The target is a cupredoxin domain-containing protein from an unclassified Haladaptatus.

Target sequence: MVQTTTRRRLLQSSGLLFVAATAGCTGGGSDDGGGDGAPAASFTLGGETSGWQGQSPDEIAETTNPTLQLTAGETYELTWENLDGMEHELIIEDGNGSELEATESNDEKGATESITFEATSEMASYYCEYHPEQMRGSVEVSEE

Starting nanobody, numbered sequentially along the chain: EVQLVESGGGLVQAGGSLRLSCVASGIITDSDYNAWYRQPPGNERDWVATIWKDKTAYADSVKGRFTVSRDNAKNTLYLQMNSLEPEDTATYYCWDYRNKIWGQGTLVTVSS

All structures and outcomes here are computational predictions, and none has been measured in an experiment.

## Variant 1

The nanobody received Y33→V in CDR1, plus T50→K and K55→Q in CDR2. Y33 had hydrogen-bonded to the target's E87 backbone and packed against E87, Y130 and H131. T50 had grazed target T49, M86 and H131, while K55 had hydrogen-bonded to the G85 and D107 backbones and rested on G85 and M86.

The variant scored below the starting design, which remained the parent. It had no reliable modelled pose, so any mutation could have been responsible.

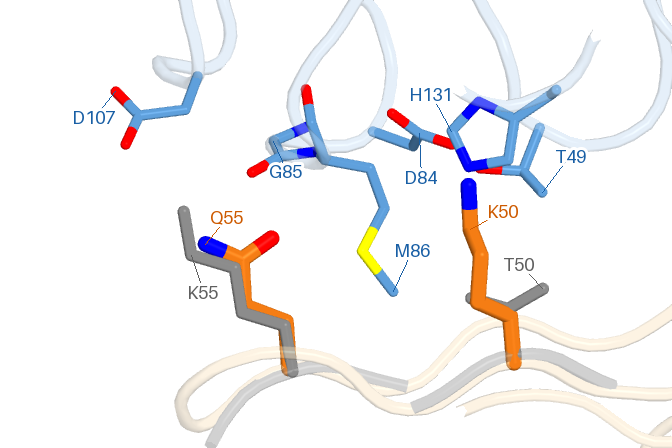
T50→K and K55→Q overlaid on the parent's pose, with old side chains gray, new ones orange, and target residues including T49, M86 and D107 blue. Here and below, any dashes link polar atoms that lie close in one sampled model; the text counts only contacts that most of the models share.

## Variant 2

Y33→L, W52→L, K55→H and Y97→L replaced four contacting residues. Besides the Y33 and K55 contacts above, W52 had covered target M86, E87 and D107, and CDR3's Y97 had hydrogen-bonded to target E129 and leaned on Y130.

Predicted affinity fell, and the set was dropped. The binding geometry was uncertain; removing so many polar groups and aromatic rings together may have left too little to position the nanobody.

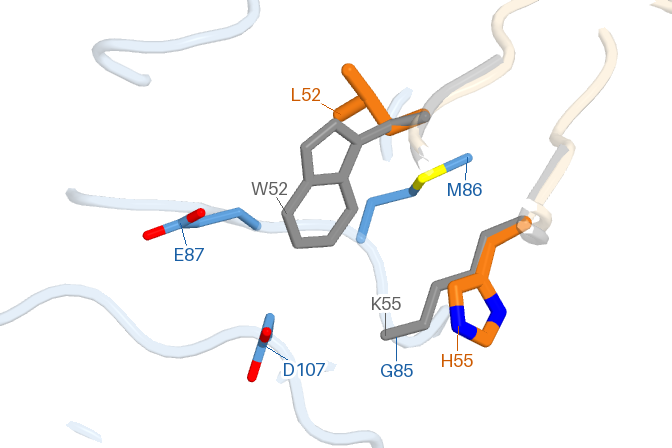
W52→L and K55→H on the parent's pose, beside target G85, M86, E87 and D107.

## Variant 3

T50→Y, T56→I and A57→W enlarged three CDR2 residues, alongside Y97→N. T50 and T56 had brushed target M86, A57 had packed on T49, and Y97 had engaged E129 and Y130.

This combination came out behind in the prediction. No dependable pose emerged, though crowding near the target's T49 and M86 was one plausible cause.

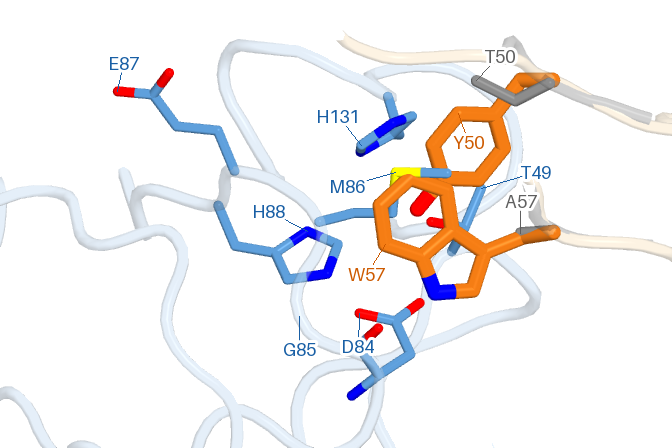
T50→Y and A57→W superimposed on the parent's pose near target T49, M86 and H131.

## Variant 4

K53→L, K55→I and T56→S all lay in CDR2. K53 had only skimmed target D107 and T56 had skimmed M86, whereas K55 had bonded to the G85 and D107 backbones.

The change was computed to be unfavorable, and the model could not place the nanobody with confidence. Isoleucine cannot donate lysine's side-chain hydrogen bonds, and losing two positive charges probably suited this acidic target poorly.

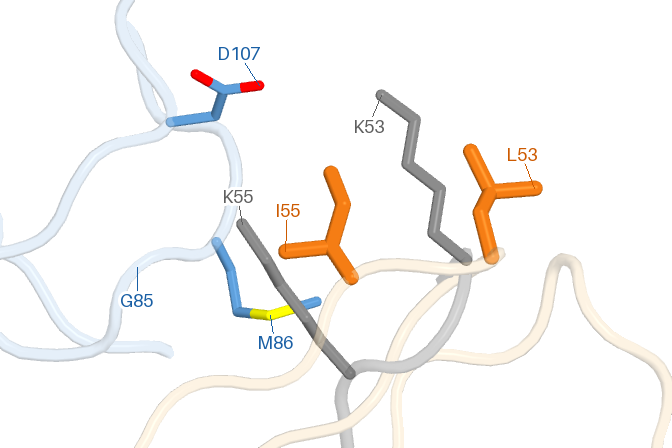
K55→I and K53→L with target G85, M86 and D107.

## Variant 5

Y33→F and Y97→F removed two hydroxyls, and T50→I removed a third. The tyrosines had hydrogen-bonded to the target's E87 backbone and to E129, respectively, and T50 had lain loosely against T49, M86 and H131.

The variant scored below the parent and lacked a trustworthy pose. Keeping the rings was not enough in this combination, perhaps because their polar tips were gone.

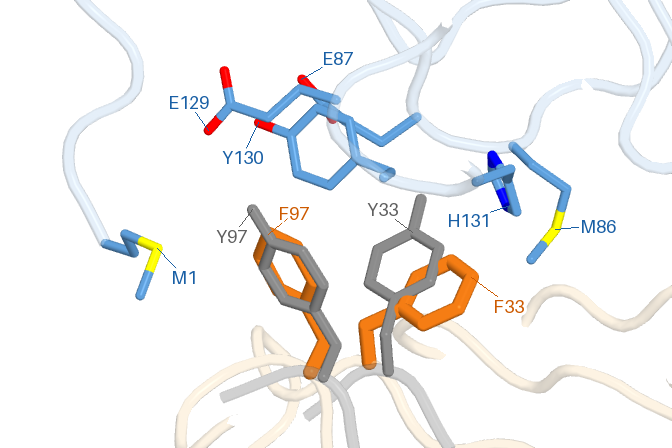
Y33→F and Y97→F among target residues including E87, E129, Y130 and H131.

## Variant 6

T50→S, W52→R, K53→H and A57→Y reworked CDR2. W52 had spanned target M86, E87 and D107, and A57 had sat on T49. T50 and K53 had made only glancing contacts.

Predicted affinity dropped, with no convincing docking arrangement. Arginine might seem a natural partner for the target's E87 and D107, but any benefit could not be separated from the other mutations.

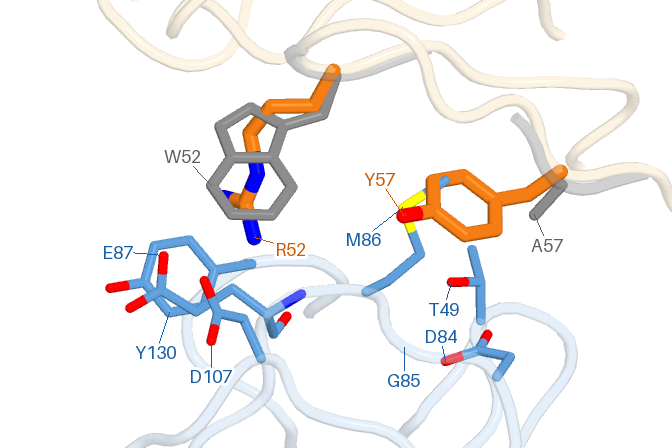
W52→R and A57→Y placed on the parent's pose, near target T49, M86, E87 and D107.

## Variant 7

T50→Y and T56→Y put rings where threonines had lightly touched target M86. Y97→L replaced the residue bonded to target E129.

The prediction put this variant behind, so the starting design was still the parent. The pose was unresolved, leaving extra CDR2 bulk and the loss of a polar group at 97 as possible explanations.

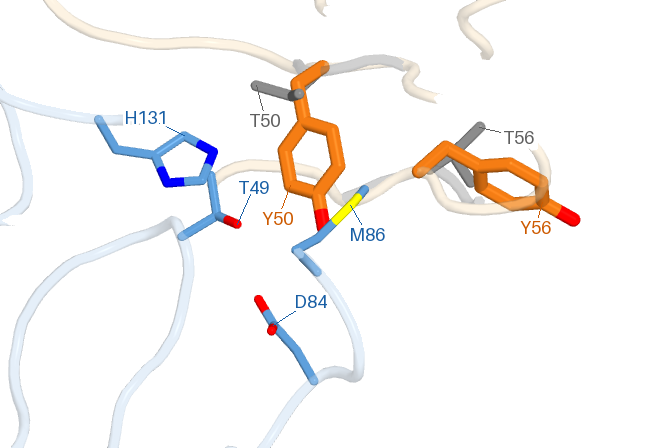
T50→Y and T56→Y overlaid on the parent's pose by target T49, D84, M86 and H131.

## Variant 8

Y33→V, W52→L and Y97→H shrank three aromatic residues. Y33 had contacted target E87, Y130 and H131; W52 had covered M86, E87 and D107; and Y97 had reached E129 and Y130.

Predicted affinity rose sharply, and this became the parent. V33 packed on target Y130, while L52 just grazed M86, E87 and Y130. H97 hydrogen-bonded to the E129 backbone and packed against P132. Elsewhere, the nanobody's T50 settled onto target T49, and its K53 formed a salt bridge with E87.

Smaller side chains may have given K53 access to E87. However, V33 and L52 had each appeared in an unfavorable variant that also replaced K55, so the gain belonged to the combination.

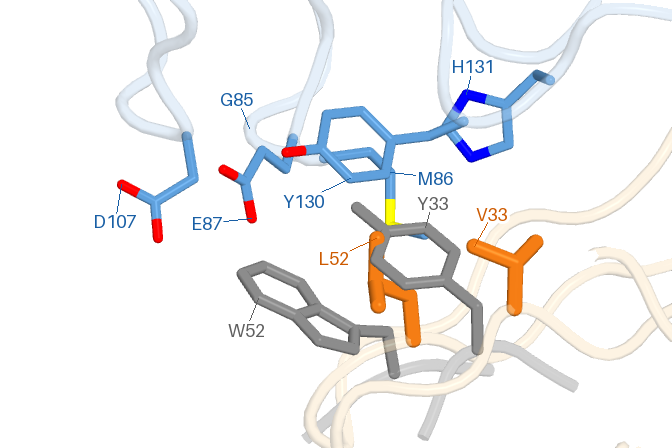
Y33→V and W52→L beside target M86, E87, D107 and Y130.

## Variant 9

The next mutations were K55→L, T56→Y and H97→W. K55 had bonded to the target's G85 and D107 backbones, T56 had brushed M86, and H97 had contacted the E129 backbone and P132.

The variant scored far below the parent, and its placement was unreliable. Leucine could not supply K55's hydrogen bonds, and tryptophan may have fitted poorly in histidine's place.

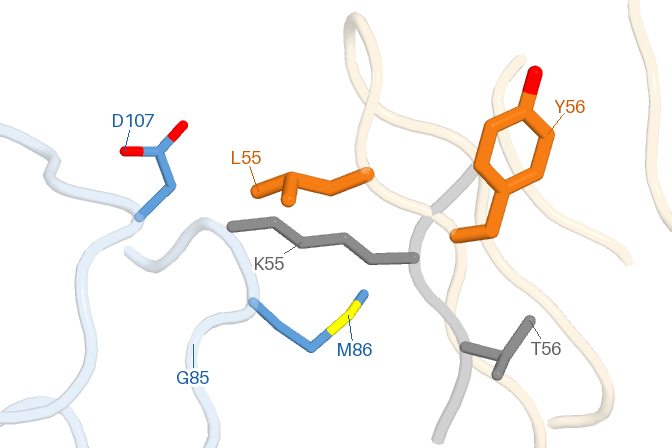
K55→L and T56→Y near target G85, M86 and D107.

## Variant 10

V33→I, L52→Y and H97→L revisited the three newly changed positions. V33 had packed on target Y130, L52 had skimmed M86, E87 and Y130, and H97 had bonded to the E129 backbone.

These mutations were computed to be unfavorable and were not kept. Y52 packed on target M86, E87 and D107 and hydrogen-bonded to both acidic residues. Yet I33 made no lasting contact, and L97 only packed on Y130. The K53 salt bridge and K55's bond to the D107 backbone also disappeared. Tyrosine may have competed with the lysines for the same partners, so a residue that gains contacts can still be part of a poor trade.

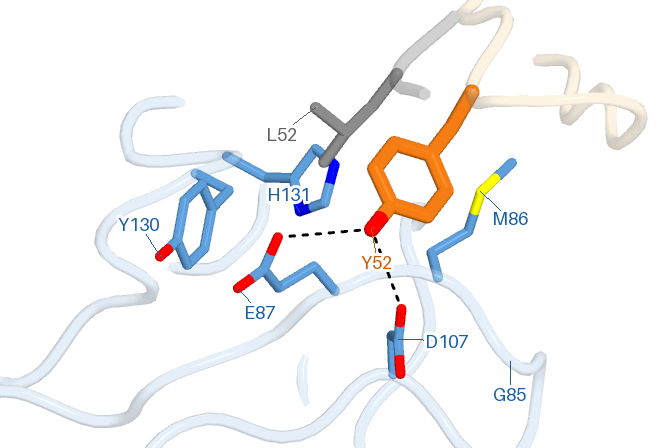
L52→Y with target residues including M86, E87 and D107.

## Variant 11

V33→M lengthened the side chain on target Y130. T50→A and T56→G trimmed residues that had packed on T49 and grazed M86, respectively.

Predicted affinity fell steeply, and no credible pose remained. Methionine may have been too long for valine's space, or glycine may have loosened CDR2.

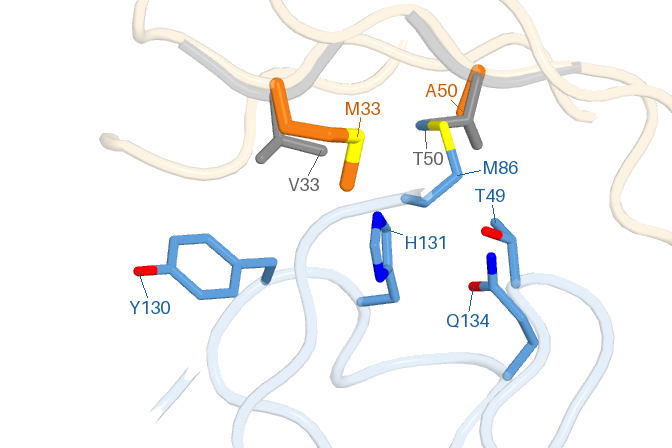
V33→M and T50→A on the parent's pose, near target T49, M86 and Y130.

## Variant 12

T50→R, L52→I, K53→I and K55→R altered CDR2. T50 had rested on target T49, L52 had brushed M86 and E87, K53 had paired with E87, and K55 had bonded to the G85 and D107 backbones.

This one came out far behind in the prediction, without a well-defined pose. Isoleucine could not preserve the salt bridge, and the result despite an unchanged net charge suggested that where a charge sits matters.

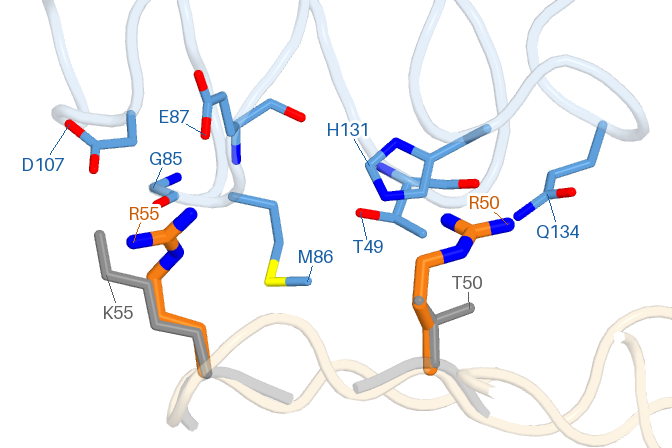
T50→R and K55→R superimposed on the parent's pose by target T49, G85, E87 and D107.

## Variant 13

T29→L and S31→D in CDR1 were combined with D54→G in CDR2 and K100→G in CDR3. None of the original residues had touched the target consistently.

The variant scored above the parent and replaced it, carrying all four mutations forward. The new residues made no stable contact either. However, the nanobody's L52 now packed on target M86, W95 packed on P132, and H97 gained a hydrogen bond to the E129 side chain. Packing of T50 on T49 and of H97 on P132 was lost. The loops may have shifted subtly, but the contacts did not reveal which mutation helped.

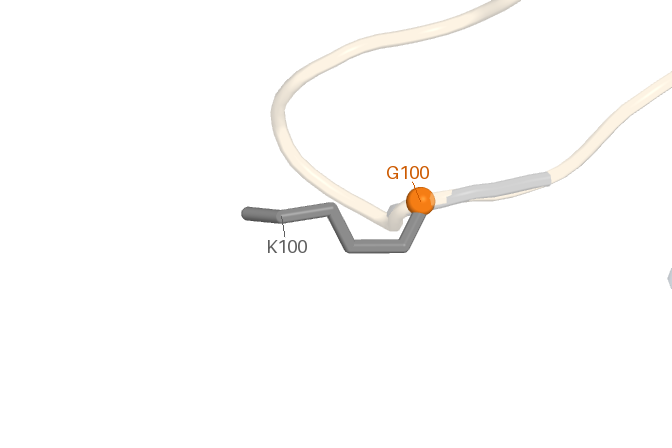
K100→G with the old binder laid onto the new pose and no target residue close enough to draw.

## Variant 14

D32→M, L52→Y and A57→W added bulk to CDR1 and CDR2. D32 had grazed target Y130, L52 had packed on M86 and E87, and A57 had sat against T49 and M86.

The set was computed to be strongly unfavorable, and the model found no secure placement. Two large rings beside the target's M86 could have overfilled that region.

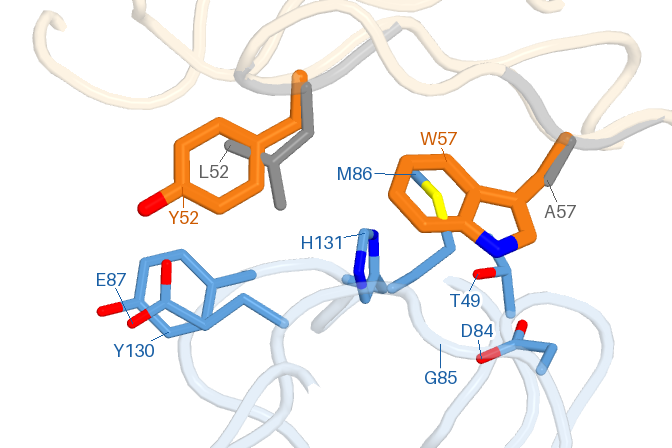
A57→W and L52→Y overlaid on the parent's pose near target T49, M86 and E87.

## Variant 15

L52→F, K53→Y and G100→F introduced three aromatic residues. L52 had lain on target M86 and E87, K53 had formed the E87 salt bridge, and G100 had made no regular contact.

Predicted affinity dropped heavily, and the pose was again uncertain. Losing the charge at 53 was a likely contributor, possibly along with crowding at 52.

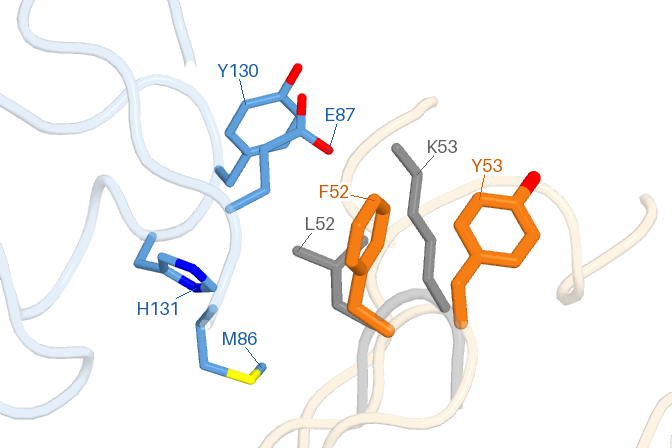
L52→F and K53→Y on the parent's pose beside target M86, E87, Y130 and H131.

## What the predictions favor

Variant 13 was the best overall, scoring far above the start with a confidently modelled interface. It carried T29→L, S31→D, Y33→V, W52→L, D54→G, Y97→H and K100→G.

Final sequence: EVQLVESGGGLVQAGGSLRLSCVASGIILDDDVNAWYRQPPGNERDWVATILKGKTAYADSVKGRFTVSRDNAKNTLYLQMNSLEPEDTATYYCWDHRNGIWGQGTLVTVSS

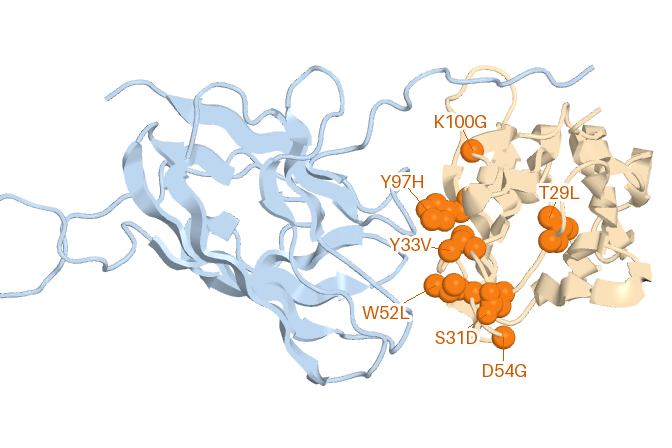
The final complex, with the target pale blue, the nanobody pale orange and side chains differing from the start as orange spheres.

The predictions favored modest hydrophobic side chains paired with well-placed polar groups against the target's loops. Nanobody V33 packed on target Y130, L52 on M86 and E87, and the small A57 on T49 and M86. K53 supplied a positive charge for E87, K55 donated hydrogen bonds to the G85 and D107 backbones, and the compact, polar H97 bonded to both the backbone and side chain of E129.

Unchanged residues completed the interface. The nanobody's W47 packed on target T49, S50 and Q134, Y37 hydrogen-bonded to Q134, W95 covered P132, and W102 and Y37 rested on E133.

Every variant that replaced T50, K53, K55 or T56, or put a ring at 57, fell behind, although these mutations always came with others. With that caveat, the predictions favored keeping both lysines and both threonines, and avoiding aromatic bulk around the target's M86 or a purely hydrophobic residue at nanobody position 97.